Biochemist: An aspartate in a loop of the bacterial ribonuclease VapC meets both chains of this antibody Fv. Here are the sequences.

Target: MILLDTCALVFDALAPERLSAEALRAIEEGEENGSLACCDISLWEIAMLVAKGRLDPGTDALSFLKLVLASRVIRPLPITPEIAEISANDALFAHHDPADRIIAATALHHGGPLVTCDQALQTVKGLKIIW

Starting design: VH: QVQLQQSGPRLVRPSQTLSLTCAISGDSVSNPRAIWSWIRQSPSRGLEWLGRTQYFGRWINDYAVSVKSRITVNPDTSRNQFTLQLNSVTPEDTALYYCARRRASIIPRYFDYWGQGTLVTVSS VL: QSALTQPASVSGSPGQSITISCTGTSSNIGRSDGVTWYQQHPDKAPKVLLYYVSKRASGVSSRFSGSKSGNTASLTISGLQAEDQADYHCSSLLGNGTIVFGGGTKLTVL

Computed backbone of the complex, before any changes:
Amino acid sequence: MILLDTCALVFDALAPERLSAEALRAIEEGEENGSLACCDISLWEIAMLVAKGRLDPGTDALSFLKLVLASRVIRPLPITPEIAEISANDALFAHHDPADRIIAATALHHGGPLVTCDQALQTVKGLKIIW
Amino acid sequence: QVQLQQSGPRLVRPSQTLSLTCAISGDSVSNPRAIWSWIRQSPSRGLEWLGRTQYFGRWINDYAVSVKSRITVNPDTSRNQFTLQLNSVTPEDTALYYCARRRASIIPRYFDYWGQGTLVTVSS
Amino acid sequence: QSALTQPASVSGSPGQSITISCTGTSSNIGRSDGVTWYQQHPDKAPKVLLYYVSKRASGVSSRFSGSKSGNTASLTISGLQAEDQADYHCSSLLGNGTIVFGGGTKLTVL
């Protein structure tokens, strides 16, 4: 399973030239194998960016999110009790915002790599980063 | 290089339908990151966004509330163009009509390419 | 009536600074950073100056700057020049992907 963070979802949909070669290869391999996922909180983050006029998909957030998920067959994963507990661990995440904690905890829990351009997540123990 | 070339009648009678065409070169009407729009300009209202079409997995259309009951914007992939139909026109629809492109983007952008403009008069 | 309110006209002398306001509501300018300014000379289509509130489009002079506070966006032109005489339009991107424009401002340079 390959987890996409919020920035990877947005770049893949609207600015694929901003993806690294390794990130793009991981996304393409994950699509072919049916192994692409994201965390539910990324859906909310994208919706907020659209509402605030900080992201312009050309349409409303609901239409955009439906198409992003369908186009790459991306499965949104829920925040589970186990993921919530991992995300609260200050030894892993002392200086990360709530969304970053939850996304990284989701990747740790499922044992899959996280596709992200966020260098701050590289310091999270046990987290595999693709970029 | 993207170019937008407009065509259509310059005089329309009240109660009739205004039809304009915008032909695209240097891009595709089905480009999923392009938003194809109609904008008009009059002395009394300035610039007025009318509506748009975009292909994003399917065709998505949106229209300004002020004209929503009377407007249709249609893409034509075989001719690489899009059209404006505005029904039941009145003299208040007299304006300079533009087609324009905007891009879907990670940072909101602007209308980067405009047609040459078509001055449409609605008069008996 | 325009969704965004601009003054109908503004004037200034060469070398001065002027500011053009664009006032909307909490549902457009107040919540959206998709604010754009266009310059329009007679018989020409609008040309972008600023987008995303304050970013200058390619080739636009640093004399043009933008800001937003509350429900009001502002375009400032410093070091006013004769060629700045034009109409100026603001727009706001709404969360549903639609656009609203201001009524336009005619700038006269004496």
């Amino acid at each position: 399973m390959i987890l996409l963070d919020t920035c990877a979802l947005v770049f893949d949909a609207l600015a694929p030239e901003r993806l690294s070669a390794e990130a793009l290869r991981a996304i393409e391999e994950g699509e072919e194998n049916g192994s692409l996922a994201c965390c539910d909180i990324s859906l909310w983050e994208i919706a907020m960016l659209v509402a605030k006029g900080r992201l312009d998909p050309g349409t409303d957030a609901l239409s955009f999110l439906k198409l992003v998920l369908a186009s790459r067959v991306i499965r949104p994963l829920p925040i589970t009790p186990e993921i919530a507990e991992i995300s609260a661990n200050d030894a892993l995440f002392a200086h990360h915002d709530p969304a970053d904690r939850i996304i990284a905890a989701t990747a740790l829990h499922h044992g899959g790599p996280l596709v992200t351009c966020d260098q701050a997540l590289q310091t999270v123990k046990g987290l595999k980063i693709i970029w | 290089q993207v170019q937008l070339q407009q065509s259509g009648p310059r005089l329309v009678r009240p109660s009739q339908t205004l039809s304009l065409t915008c032909a695209i070169s240097g891009d595709s009407v089905s480009n999923p990151r392009a938003i194809w729009s109609w904008i008009r300009q009059s002395p009394s209202r300035g610039l007025e966004w009318l509506g748009r079409t975009q292909y994003f997995g399917r065709w998505i259309n949106d229209y300004a509330v002020s004209v929503k009951s009377r407007i249709t914007v249609n893409p034509d992939t075989s001719r690489n163009q899009f059209t404006l139909q505005l029904n039941s026109v009145t003299p208040e629809d007299t304006a300079l009509y533009y087609c324009a492109r905007r891009r879907a983007s990670i940072i909101p952008r602007y209308f980067d390419y405009w047609g040459q403009g078509t001055l449409v008069t609605v008069s008996s | 009536q325009s969704a965004l309110t601009q003054p109908a006209s503004v004037s200034g002398s060469p070398g001065q600074s002027i500011t053009i306001s664009c006032t909307g509501t909490s549902s457009n300018i107040g919540r959206s950073d998709g604010v754009t300014w266009y310059q329009q000379h007679p018989d020409k289509a609008p040309k972008v100056l600023l987008y995303y509130v304050s970013k200058r489009a390619s080739g636009v002079s640093s004399r043009f700057s933008g800001s937003k506070s509350g429900n009001t966006a502002s375009l400032t032109i410093s070091g006013l020049q004769a060629e700045d005489q034009a109409d100026y339009h603001c727009s706001s991107l709404l969360g549903n992907g639609t656009i609203v424009f201001g009524g336009g401002t005619k700038l006269t340079v004496l």

How is that aspartate held?

Structural biologist: Target D56 forms a salt bridge with heavy-chain (HC) R102 and a backbone hydrogen bond with HC S105, while HC P108 and light-chain (LC) L93 rest against it. Numbering is sequential along each chain. However plausible, all structures and outcomes here are computed, not measured.

Biochemist: In what direction, if any, would LC S32N move binding?

Structural biologist: Downward, by prediction. In CDR-L1, asparagine presses against target K52 and G53, which serine only grazes. But LC G34 loses its backbone hydrogen bond to target G53, and LC D33 and HC P108 stop packing against target R54 and L55, respectively. The closer contact may unsettle its neighbours.

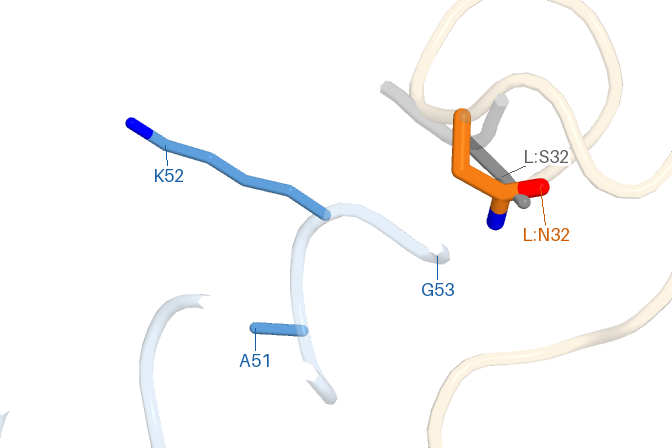
LC S32N beside target A51, K52 and G53, with the old side chain gray, the new one orange and target residues blue. Dashes in these pictures mark polar contacts in a single prediction; only those that persist from model to model count as bonds in the text.

Biochemist: Should HC S105R with LC G95E be considered a gain-of-binding variant?

Structural biologist: No, predicted binding falls sharply. Beforehand, HC S105 in CDR-H3 pairs with the backbone of target D56, and LC G95 in CDR-L3 skims target V50, T59, D60 and A61. The variant cannot be placed reliably. Crowding by arginine or repulsion between glutamate and target D60 is conceivable, but neither mutation is isolated.

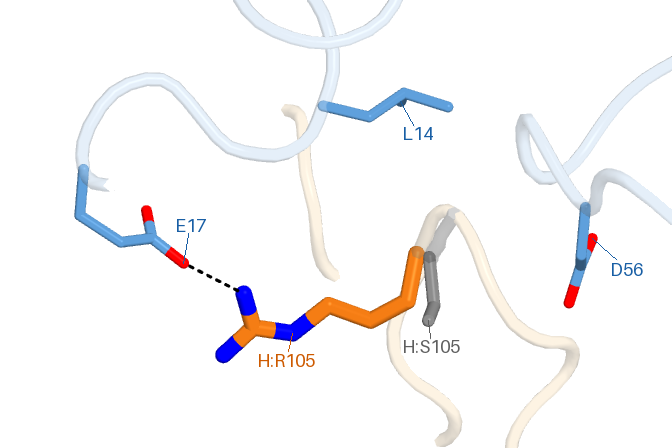
HC S105R with target L14, E17 and D56.

Biochemist: Where does HC I60V with HC R102Y stand relative to the running best?

Structural biologist: Far behind in the predictions, with no dependable pose. Valine shortens a CDR-H2 side chain that lies against target T59, and tyrosine removes the CDR-H3 charge that pairs with target D56. I suspect the salt bridge, though either change could contribute.

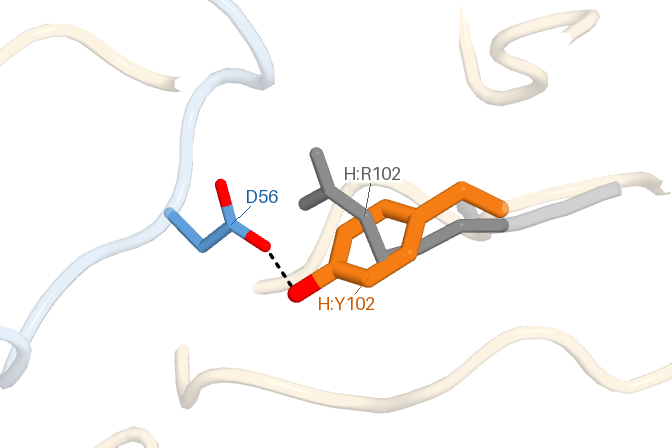
HC R102Y with target D56.

Biochemist: Which direction does affinity move with LC G34L?

Structural biologist: Steeply downward, as modelled. This CDR-L1 glycine bonds backbone to backbone with target G53, and with leucine no convincing complex emerges. Such a close approach probably leaves too little room for a large side chain.

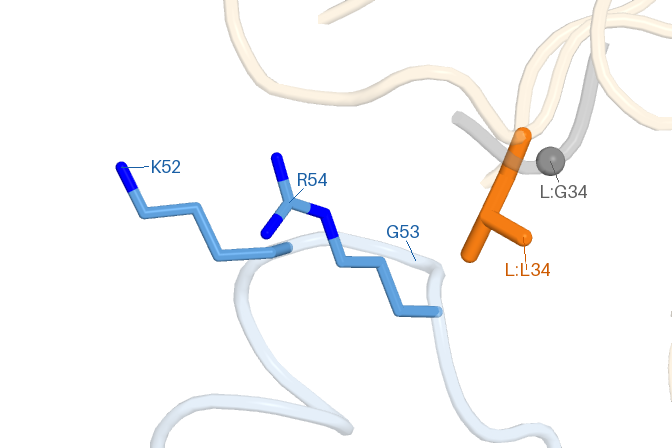
LC G34L laid onto the earlier design's pose, beside target K52, G53 and R54.

Biochemist: Would LC R31K move binding either way?

Structural biologist: Predicted binding stays about where it is, so the starting design remains the running best. Arginine and lysine both just brush target A51 and K52 from CDR-L1. Keeping the charge at so light a contact apparently changes little.

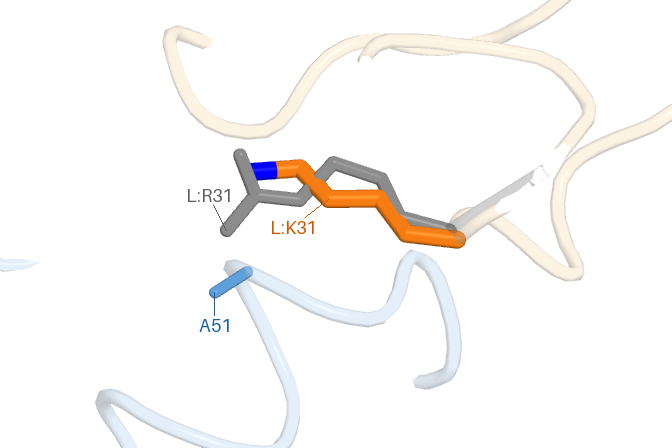
LC R31K with target A51.

Biochemist: Is HC R58Q with LC Y52N a gain?

Structural biologist: No, it is expected to lose binding. In CDR-H2, glutamine trades arginine's faint touch on target S63 for packing against L67. In CDR-L2, tyrosine lies against target R54, whereas asparagine finds no lasting partner. HC P108 also loses its packing with target L55 and D56. Aromatic rings suit arginine's flat, charged end, so losing the ring may be the cost.

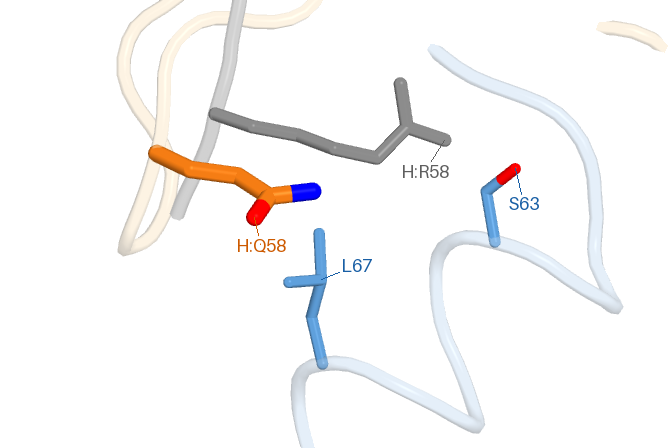
HC R58Q with target S63 and L67.

Biochemist: Where does HC Q54M stand against the running best?

Structural biologist: Ahead in predicted binding, and it is carried forward. This CDR-H2 glutamine hydrogen-bonds to the backbone of target P57 and rests on G58. Methionine keeps only the packing. A flexible nonpolar side chain may be cheaper to bury here than an amide, but the contacts alone don't explain the gain.

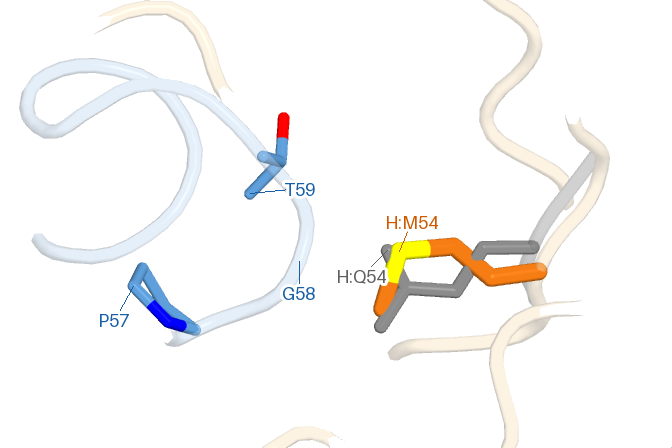
HC Q54M with target P57, G58 and T59.

Biochemist: Which way does affinity go with HC G57L and HC I106V?

Structural biologist: Upward, by computation, and both join the running best. Where glycine has no stable contact, leucine reaches from CDR-H2 to target L67, A70 and S71 on a helix. In CDR-H3, isoleucine in the preceding design meets target V10, F11 and R18; valine keeps V10 and F11. Covering the largely nonpolar helix patch plausibly helps, but this step doesn't separate the mutations.

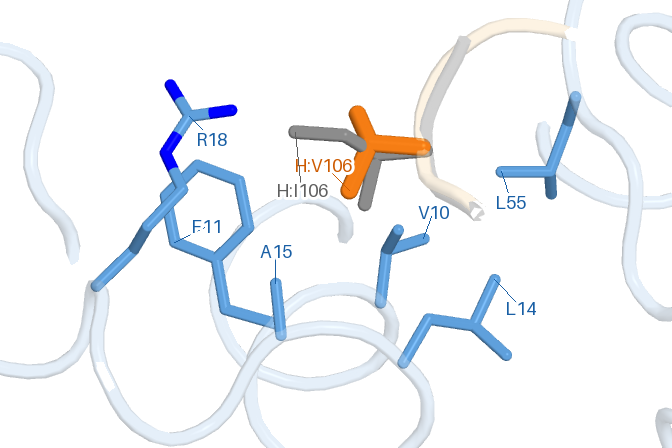
HC I106V with target V10, F11, L14, A15, R18 and L55.

Biochemist: In what direction, if any, would HC S105H move binding?

Structural biologist: Downward, in the model. Histidine preserves serine's backbone hydrogen bond with target D56, but nearby HC P108 no longer sits against target L55. The larger side chain may shift CDR-H3, which would also fit the earlier variant with arginine here.

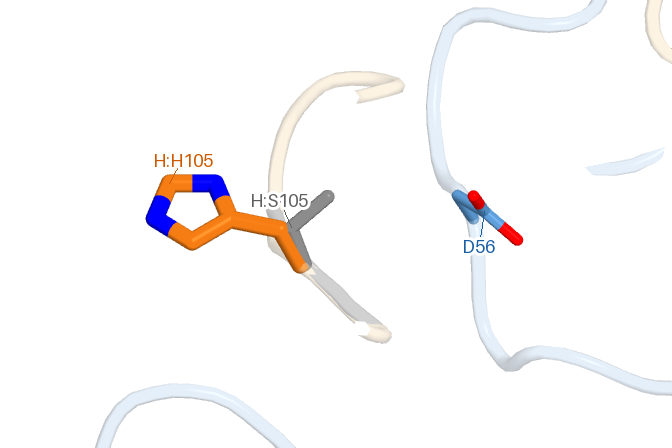
HC S105H with target D56.

Biochemist: Should HC I35Y, R52T, L57H and P108Y together count as a gain?

Structural biologist: No, the predicted loss is large, and the pose becomes uncertain. In the running best, HC I35 covers target G58, HC R52 hydrogen-bonds to target G58 and T59, HC L57 lies on the helix, and HC P108 spans target G53 through D56. Tyrosines could crowd the loop, threonine lacks arginine's reach, and histidine is more polar than leucine. None can be singled out.

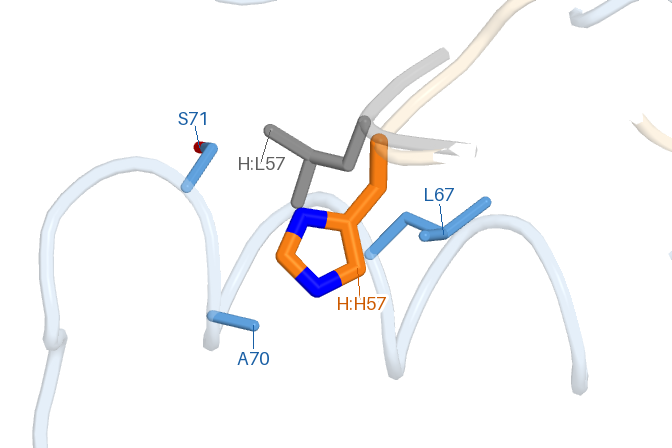
HC L57H laid onto the earlier design's pose, beside target L67, A70 and S71.

Biochemist: How does HC R58Q with LC G34A compare with the running best?

Structural biologist: About level in computed binding, so the pair is not kept. Glutamine settles against target L67, which arginine hardly reaches. Alanine retains the backbone bond to target G53 and adds packing there. Meanwhile, HC P108 loses its packing with that glycine, and LC R31 loses a hydrogen bond it has in the running best to the backbone of target A51. Gains and losses may cancel.

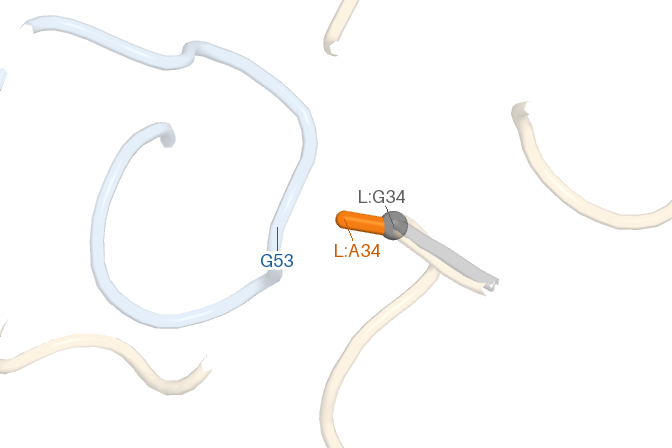
LC G34A with target G53.

Biochemist: Which direction does affinity move with HC A104F?

Structural biologist: Far downward, the prediction says. This CDR-H3 alanine fits against target P57, and the phenylalanine variant has no trustworthy placement. Both are nonpolar, so size is the likely problem: a space suited to a methyl group may not admit a ring.

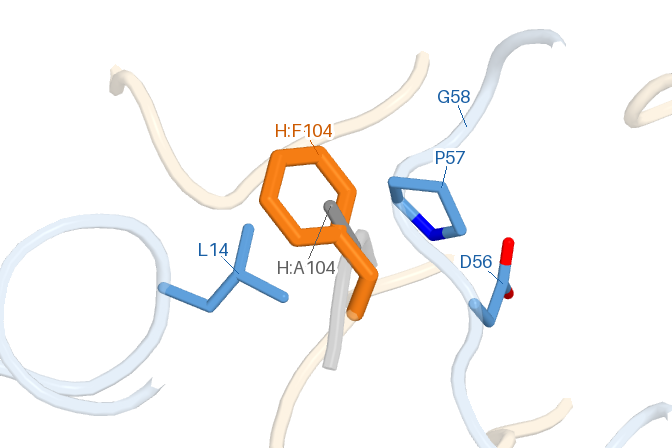
HC A104F with target L14, D56, P57 and G58.

Biochemist: How, if at all, would HC R33S, R52L and L57I with LC G34K move binding?

Structural biologist: Sharply downward, as computed, leaving no reliable complex to inspect. Serine shortens the CDR-H1 arginine lying on target L14 and P16. Leucine cannot make HC R52's side-chain hydrogen bonds, isoleucine branches differently at the helix contact, and lysine adds bulk beside target G53. That bulk recalls LC G34L, but the cause is unresolved.

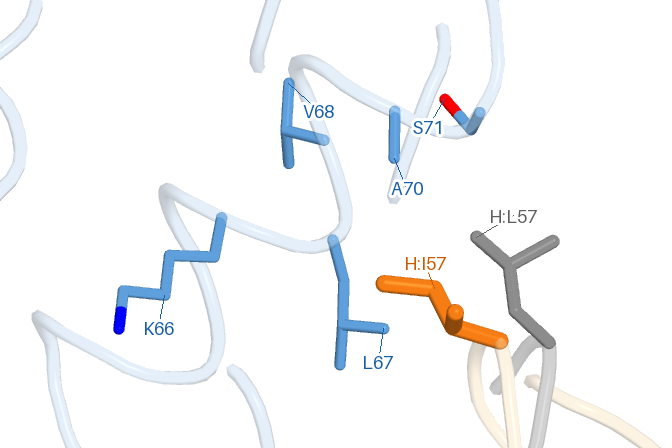
HC L57I laid onto the earlier design's pose, beside target K66, L67, V68, A70 and S71.

Biochemist: Is HC I35V and I60L with LC S32N and G34A a gain-of-binding variant?

Structural biologist: Yes, it is predicted to gain binding and becomes the running best. HC L60 nestles against target T59 and L67, which isoleucine only skims in the preceding design. HC V35 keeps the CDR-H1 contact with target G58. LC A34 again adds packing to its bond with target G53, while LC N32, like serine, only grazes target K52 and G53.

Elsewhere, HC R33 gains a hydrogen bond to the backbone of target L14 but leaves P16, HC M54 picks up target T59, and LC R31 loses its bond to target A51. Leucine's fit is an attractive explanation, but no mutation earns separate credit, and LC S32N alone is unfavorable in the starting design.

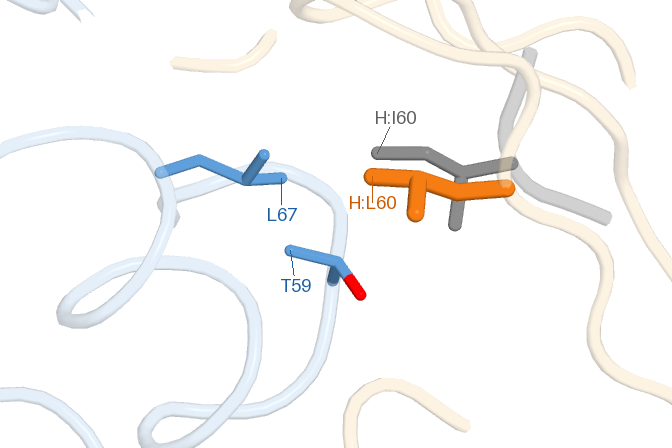
HC I60L with target T59 and L67.

Biochemist: Which design is best overall?

Structural biologist: That one, far ahead of the start in predicted binding and with a confidently modelled interface. It carries HC I35V, Q54M, G57L, I60L and I106V, plus LC S32N and G34A.

Final design: VH: QVQLQQSGPRLVRPSQTLSLTCAISGDSVSNPRAVWSWIRQSPSRGLEWLGRTMYFLRWLNDYAVSVKSRITVNPDTSRNQFTLQLNSVTPEDTALYYCARRRASVIPRYFDYWGQGTLVTVSS VL: QSALTQPASVSGSPGQSITISCTGTSSNIGRNDAVTWYQQHPDKAPKVLLYYVSKRASGVSSRFSGSKSGNTASLTISGLQAEDQADYHCSSLLGNGTIVFGGGTKLTVL

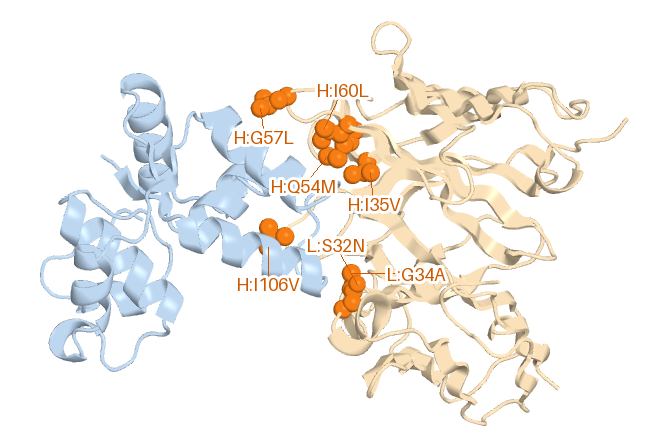
The whole final complex, with the target pale blue, the binder pale orange and side chains that differ from the start as orange spheres.

Biochemist: So what does this target want from a binder?

Structural biologist: The predictions favor a close fit along the target loop from K52 to T59. Complementary charges pair HC R102 with target D56 and LC D33 with target R54, which also meets the ring of LC Y52. HC R52, HC S105, LC D33 and LC A34 hydrogen-bond to the loop's backbone, and HC P108 lies along it.

They also favor nonpolar side chains around that core: HC M54 and L60 at target T59, HC F56 and L57 on the helix around target L67, and HC V106 at target V10 and F11.

They disfavor bulk against the loop, so keep HC A104 and S105 small, and LC position 34 glycine or alanine. Be wary of replacing HC R52, HC R102 or LC Y52 too, though that evidence comes only from combined mutations.